Engineer: The target is a plasmid stabilization system protein from Campylobacterales: MQQTPYLSKDFLSQLDAILDFYSKDSIETTRAFYSELVERLKSISYMPYRFRKNKTINREDTRDLIFKGYVVVFRIEQDHIKILAIYKHNLTPYS

The starting binder is an antibody Fv: VH: EVTLKESGPALVKPTQTLTLTCTFSGFSDSLSDVTAGWIRQPPGKALEWLANIWPFDQKVYNPSLKNRLTISKDTSKNQVVLTMTNMDPVDTATYYCARSLGGILYVWGQGTMVTVSS VL: DIQMTQSPSSLSASVGDRVTITCLASEDINKRLAWYQQKPGKAPKLLIYAASRLQSGVPSRFSGSGSGTDYTLTISSLQPEDFATYYCQQSYSLSLTFGGGTKVEIK

This is the structural model for those sequences.
Amino acid sequence: MQQTPYLSKDFLSQLDAILDFYSKDSIETTRAFYSELVERLKSISYMPYRFRKNKTINREDTRDLIFKGYVVVFRIEQDHIKILAIYKHNLTPYS
Amino acid sequence: EVTLKESGPALVKPTQTLTLTCTFSGFSDSLSDVTAGWIRQPPGKALEWLANIWPFDQKVYNPSLKNRLTISKDTSKNQVVLTMTNMDPVDTATYYCARSLGGILYVWGQGTMVTVSS
Amino acid sequence: DIQMTQSPSSLSASVGDRVTITCLASEDINKRLAWYQQKPGKAPKLLIYAASRLQSGVPSRFSGSGSGTDYTLTISSLQPEDFATYYCQQSYSLSLTFGGGTKVEIK
């Protein structure tokens, strides 16, 4: 009964924008990226506290999944994992 | 190569509930990982998007029709199912299912014509 | 809802003509626009996505352009097989909307 990810509307909108950007190469390349991301999201339910705590939100129940230069923010709730957001990893030294 | 095929009744009476099934074939991925949707087209008219279903059963509906629509997946049968309640003659249309990438509808079924009349 | 206004609703052109179809969005959709071709009795087929990206297998005479609210589909040299209805569709919102369609007839 536990551990099915719930995709928030904010996450879906952000993901849709990333898929649009990624599609500059091809539909098939973007589909592969998407399929891999979905499989990684399924994996969050296995020991979800193994992931690093989100530094900005700074809560024990809120963690980061790093995927291909993107940060996926999720919250561990009693009966599911809530996927809150996805955004490009900031690579600048002071950010 | 992935193909999609719609099935359901060709004729429905007003007030009845329509159930349409989209079957994925030639598909090696899990349907649970797929975003899919339904689109309709009344004869001689424009395309109208009805609903999408995202991974983990996340659903988005056309706001003007959301009271009447339910979209679901049956992953054991490789099917995406649309239910539309309280059918009316204005709902007469060809109904298409499609596989999407976000909002890009890149694989379509052949469509199934549904006529709503007494 | 994001409204998509497509023009013209129909046109007639000769083989070899340059054809331009326009699509106006009611708000900035940031190039999240697709074009579909539909031949009579057939399902739509994706031609262009992300405003300007040509789908695999689509002839190079098709091109898309635009930004903000204003988008165009161009057929540089119309062929007999291009007789069809063309639709634009925005994907900026999770709630998708289509334009009204442009029917292209060959003289």

How does it sit?

Analyst: All structures and binding effects here are computed, not measured. Numbering is sequential along each chain, with H: marking heavy, L: light, and no prefix the target. CDR-H2 covers the target's T4 to L7 loop and helical residues including L12, Y34 and V38. CDR-H1 forms salt bridges to R31 and K42, CDR-H3 lies against L19, I27 and Y34, and the light chain follows the helix bearing D16 and D20.

Engineer: The first step is L:L94Y, at a CDR-L3 leucine touching L12. Is binding tighter or looser?

Analyst: Neither; it is predicted to bind about as well, so the parent sequence, our best so far, stays. Tyrosine hydrogen-bonds to D16 and the L12 and S13 backbone, but losses elsewhere, including the H:G103 bond to D16, may offset that.

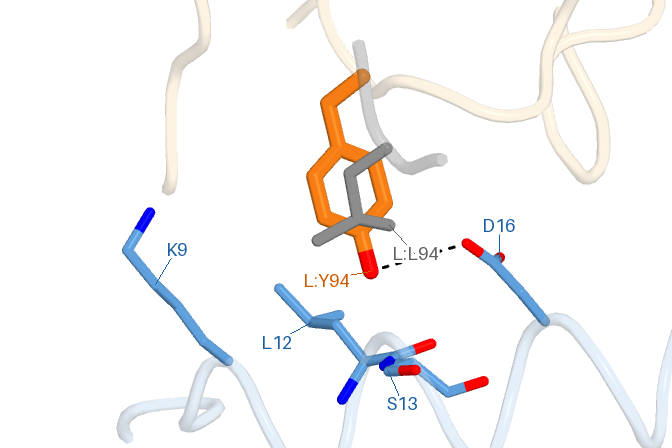
L:L94Y beside K9, L12, S13 and D16, with the old side chain gray, the new one orange and target residues blue. Dashes in these pictures mark polar contacts in a single prediction; only those that persist from model to model count as bonds in the text.

Engineer: H:D29 forms a salt bridge with R31, and L:R32 forms one with D16 while touching A17 and D20. Would H:D29Y+L:R32K be a step backward?

Analyst: Yes, predicted binding worsens. Lysine keeps arginine's contacts, while tyrosine finds no lasting partner. The lost R31 bridge is a plausible cause, though neither swap is tested alone.

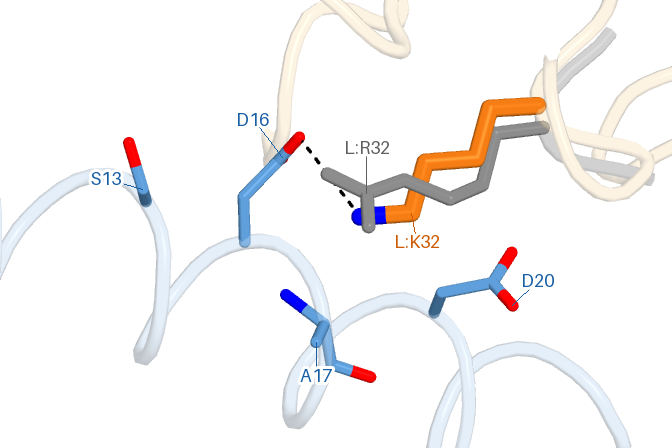
L:R32K with target S13, D16, A17 and D20.

Engineer: In CDR-H3, the H:G103 backbone hydrogen-bonds to D16. Is binding better or worse after H:G103F?

Analyst: Neither, it is expected to be similar. The bond survives and the ring rests on D16, so there seems to be room for bulk but little reward.

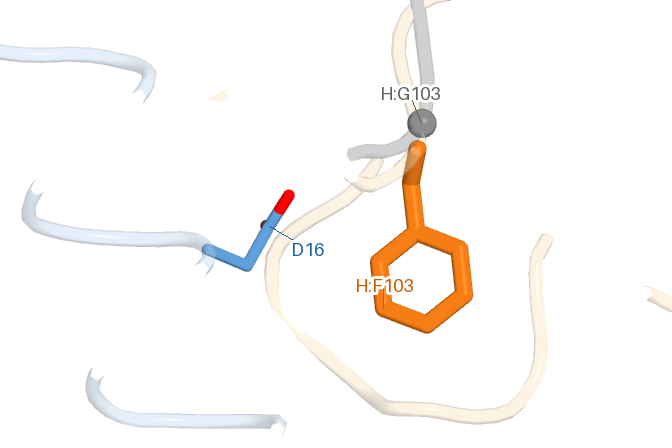
H:G103F with target D16.

Engineer: H:F56 in CDR-H2 nestles among T4, P5, L7, V38, L41 and K42. Does H:F56K tighten or loosen the hold?

Analyst: The modelled hold loosens. Of those partners, lysine keeps only T4 and P5. A flexible, charged chain probably cannot replace a ring in this largely hydrophobic patch.

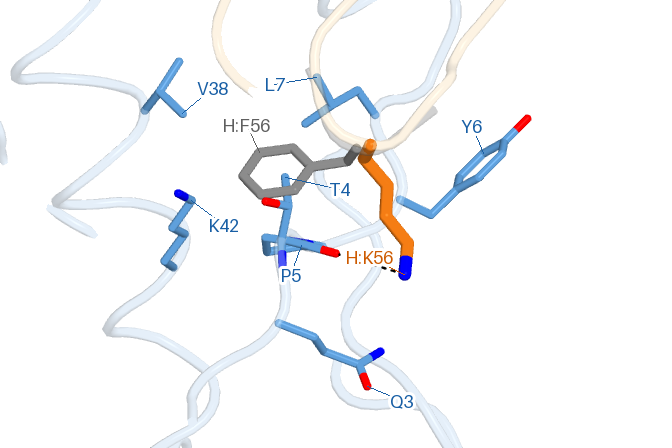
H:F56K with target T4, P5, L7, V38 and K42.

Engineer: In the same loop, H:P55 rests on Y34 and V38, and H:K59 grazes K9. Would H:P55E+H:K59N set the binder back?

Analyst: Yes, computed binding is weaker. Glutamate touches L19 and Y34, asparagine makes no stable contact, and H:D33 loses its K42 salt bridge. A charge among hydrophobic residues may be costly, but either swap could contribute.

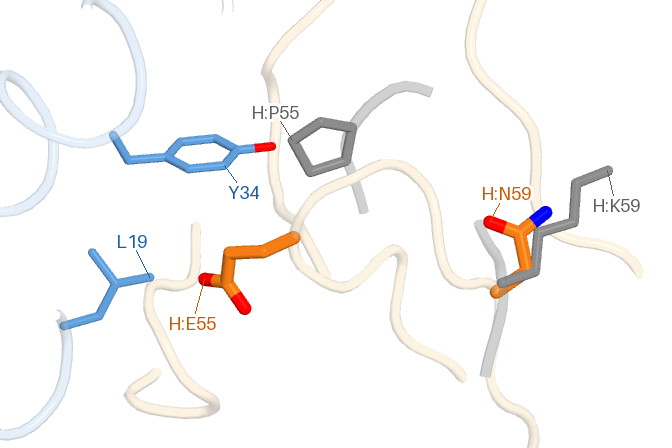
H:P55E+H:K59N with target L19 and Y34, the old binder overlaid on the new pose.

Engineer: L:Y92 in CDR-L3 has no persistent contact with the target. Better or worse after L:Y92K?

Analyst: Better, by prediction, and it joins the parent sequence. Lysine has no persistent contact either, and the shifts elsewhere offer no clear explanation. Longer-range attraction to the acidic D16 and D20 is one possibility.

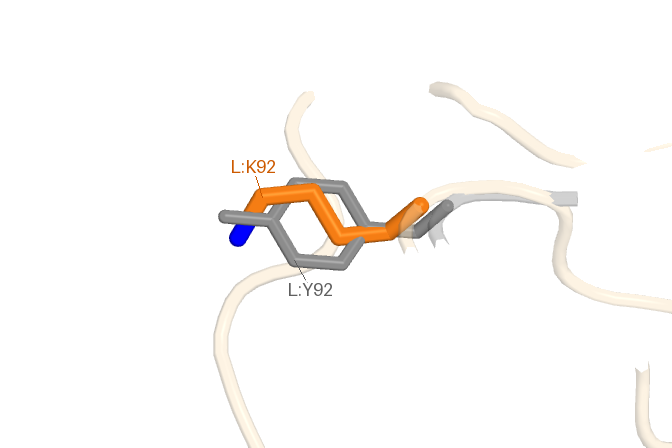
L:Y92K, with no target residue near enough to draw.

Engineer: H:G102 in CDR-H3 only brushes D16 and L19. Does H:G102D bind more tightly or more loosely than the new parent sequence?

Analyst: Far more loosely, in the prediction. Aspartate presses against both residues, putting its negative charge beside that of D16. Repulsion and crowding are the likely costs.

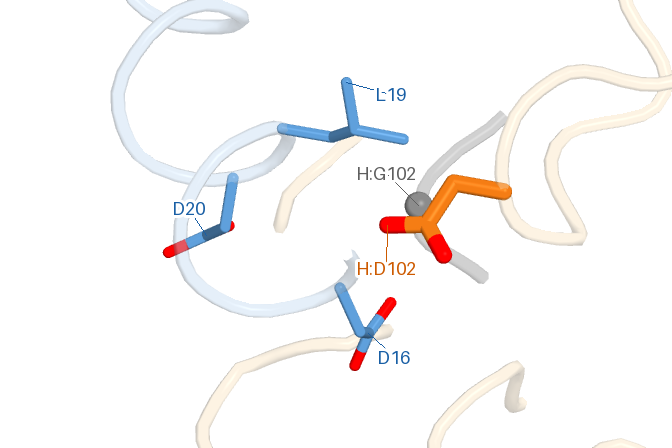
H:G102D with target D16, L19 and D20.

Engineer: H:W54 in CDR-H2 currently leans on L12. Would H:W54L be a step backward?

Analyst: Yes, modelled binding worsens. Leucine still touches L12, so the contacts explain little. A broad aromatic face may cover this surface better than a branched chain.

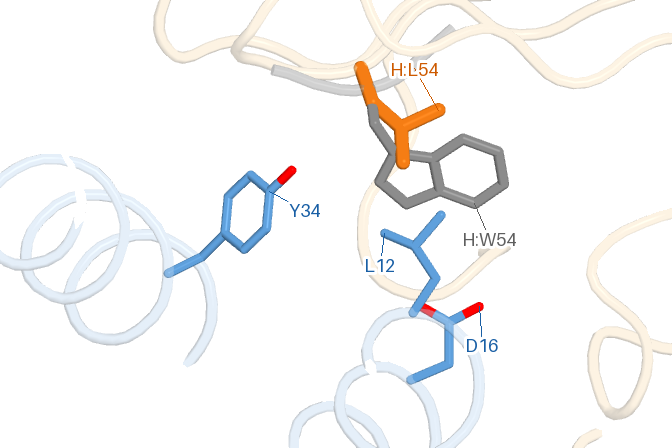
H:W54L with target L12, D16 and Y34.

Engineer: H:T35 in CDR-H1 hydrogen-bonds to Y34, and H:Y106 in CDR-H3 touches I27. How does binding fare after H:T35V+H:Y106G?

Analyst: It is expected to be similar, so the parent sequence stands. Valine sits against Y34 without the bond, and glycine gives up I27. A new H:D33 backbone bond to Y34 may compensate, or the swaps may mask each other.

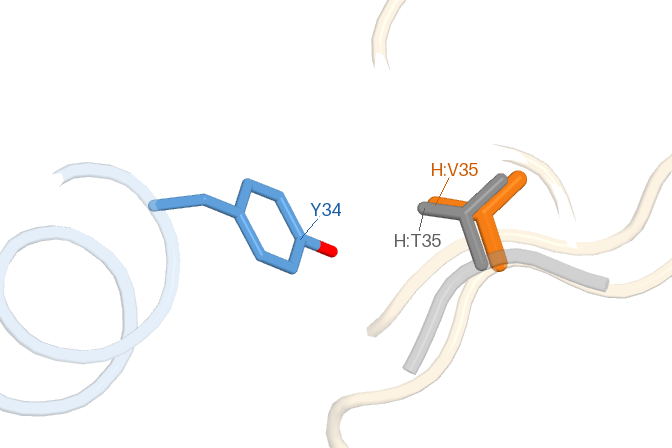
H:T35V with target Y34.

Engineer: Framework residue L:Y49 touches S23 and I27 and hydrogen-bonds to the S23 backbone. Tighter or looser with L:Y49V?

Analyst: Predicted binding is tighter, and the swap carries forward. Valine touches only S23, but H:W54 now also reaches L15, D16 and Y34. The smaller side chain may let the Fv settle more snugly elsewhere.

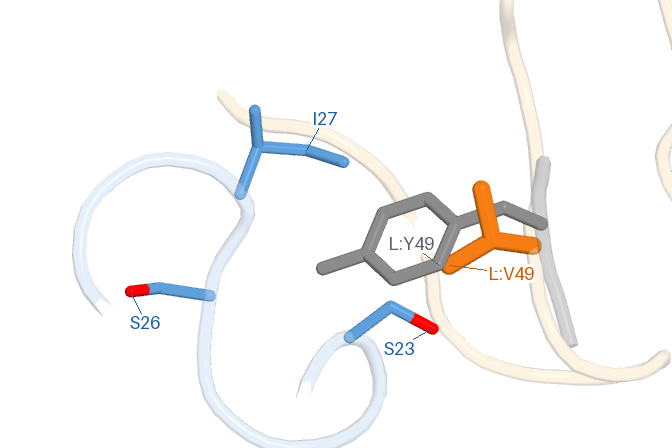
L:Y49V with target S23, S26 and I27.

Engineer: L:R32 in CDR-L1 now forms salt bridges with both D16 and D20 and touches A17. Would L:R32W lose ground?

Analyst: Yes, computed binding is far worse. Tryptophan lies against A17 and D20, but both bridges vanish. A new hydrogen bond from L:S91 to D20 apparently cannot replace the positive charge.

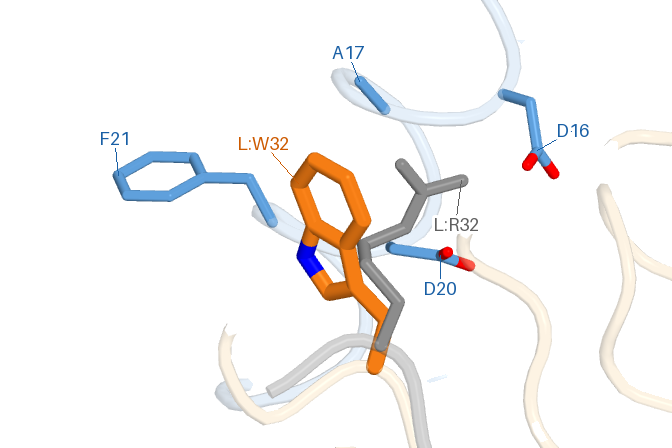
L:R32W with target D16, A17, D20 and F21.

Engineer: L:L94 now contacts L12, S13 and D16. Better or worse after L:L94K?

Analyst: Much worse, the prediction says. Lysine touches K9 and L12, and the H:G103 bond to D16 disappears. Tyrosine loses that bond too and is tolerated in the starting design, so the likelier problem is a positive charge beside K9 and hydrophobic L12.

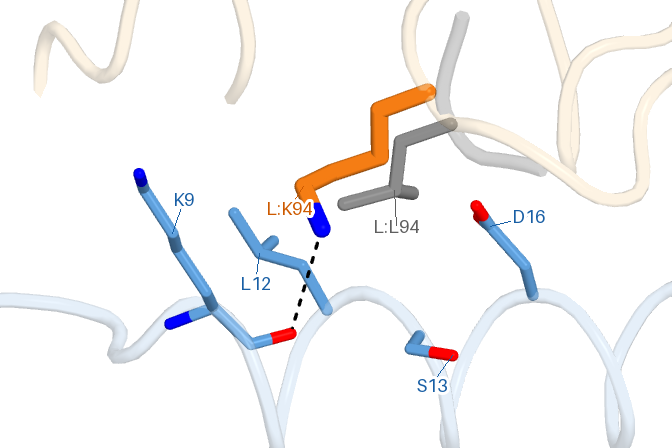
L:L94K with target K9, L12, S13 and D16.

Engineer: H:W54 touches L12, L15, D16 and Y34, while H:P55 touches Y34 and V38. Does H:W54F+H:P55L bind more tightly or more loosely?

Analyst: More tightly, as modelled, and both swaps enter the parent sequence. Phenylalanine keeps only L12, while leucine meets L7 and V38. Retaining a ring while extending a hydrophobic neighbor toward L7 may improve the fit, but the credit belongs to the pair.

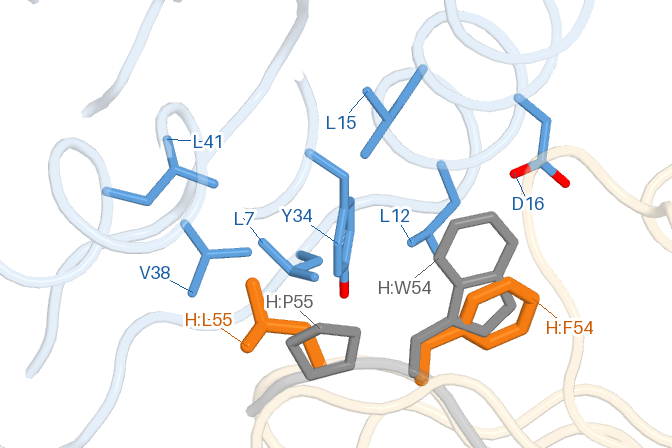
H:W54F+H:P55L with target L7, L12, L15, D16, Y34 and V38.

Engineer: L:R32 now touches A17 and forms a salt bridge with D20, and L:V49 rests on S23. Would L:R32N+L:V49T be a step backward?

Analyst: Yes, predicted binding falls sharply. Asparagine touches D20 without a salt bridge, and threonine hydrogen-bonds to S23. Losing the charge would fit the L:R32W result, although threonine's share is unknown.

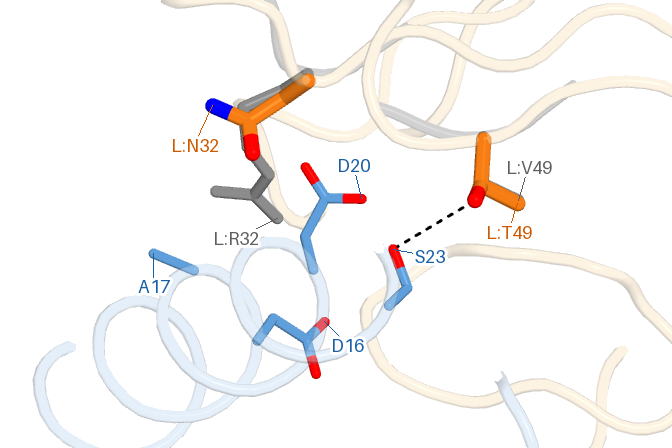
L:R32N+L:V49T with target D16, A17, D20 and S23.

Engineer: H:L55 sits against L7 and V38. Is binding better or worse after H:L55F?

Analyst: Neither, it is expected to be similar, so leucine stays. Phenylalanine keeps both partners and adds F11, L15, Y34 and L41. The contacts do not explain why that wider reach brings no gain.

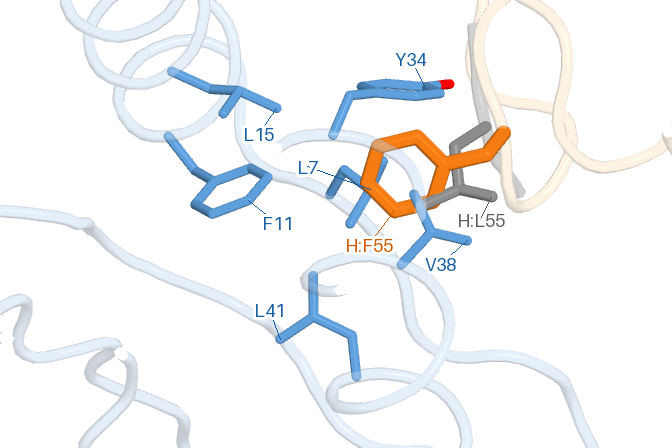
H:L55F with target L7, F11, L15, Y34, V38 and L41.

Engineer: Which design comes out best overall?

Analyst: The one carrying H:W54F+H:P55L+L:Y49V+L:Y92K. It is predicted to bind far better than the start, and its interface is modelled with confidence. Its sequence is: VH: EVTLKESGPALVKPTQTLTLTCTFSGFSDSLSDVTAGWIRQPPGKALEWLANIFLFDQKVYNPSLKNRLTISKDTSKNQVVLTMTNMDPVDTATYYCARSLGGILYVWGQGTMVTVSS VL: DIQMTQSPSSLSASVGDRVTITCLASEDINKRLAWYQQKPGKAPKLLIVAASRLQSGVPSRFSGSGSGTDYTLTISSLQPEDFATYYCQQSKSLSLTFGGGTKVEIK

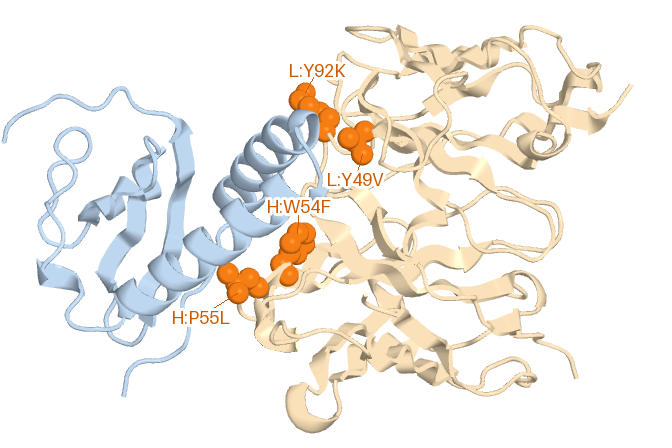
The final complex, with the target pale blue, the binder pale orange and side chains that differ from the start as orange spheres.

Engineer: So what does this target want from a binder?

Analyst: The predictions favor a hydrophobic CDR-H2: phenylalanine at H:56 against the T4 to L7 loop and L41, an aromatic ring at H:54 over L12, and leucine or phenylalanine at H:55 toward L7 and V38. H:L101 against L19 and Y34, and H:D33 paired with K42, also line the final interface, though no swap tests them.

On the light chain, they favor a positive charge at L:32 facing D16 and D20, compact valine at L:49, lysine over tyrosine at L:92, and uncharged leucine or tyrosine at L:94. They argue against lysine at H:56 or L:94, against removing the charge at L:32, and against replacing glycine at H:102 with an acid beside D16. Extra contacts alone do not ensure better predicted binding; matching the target's charges and hydrophobic patches appears to matter more.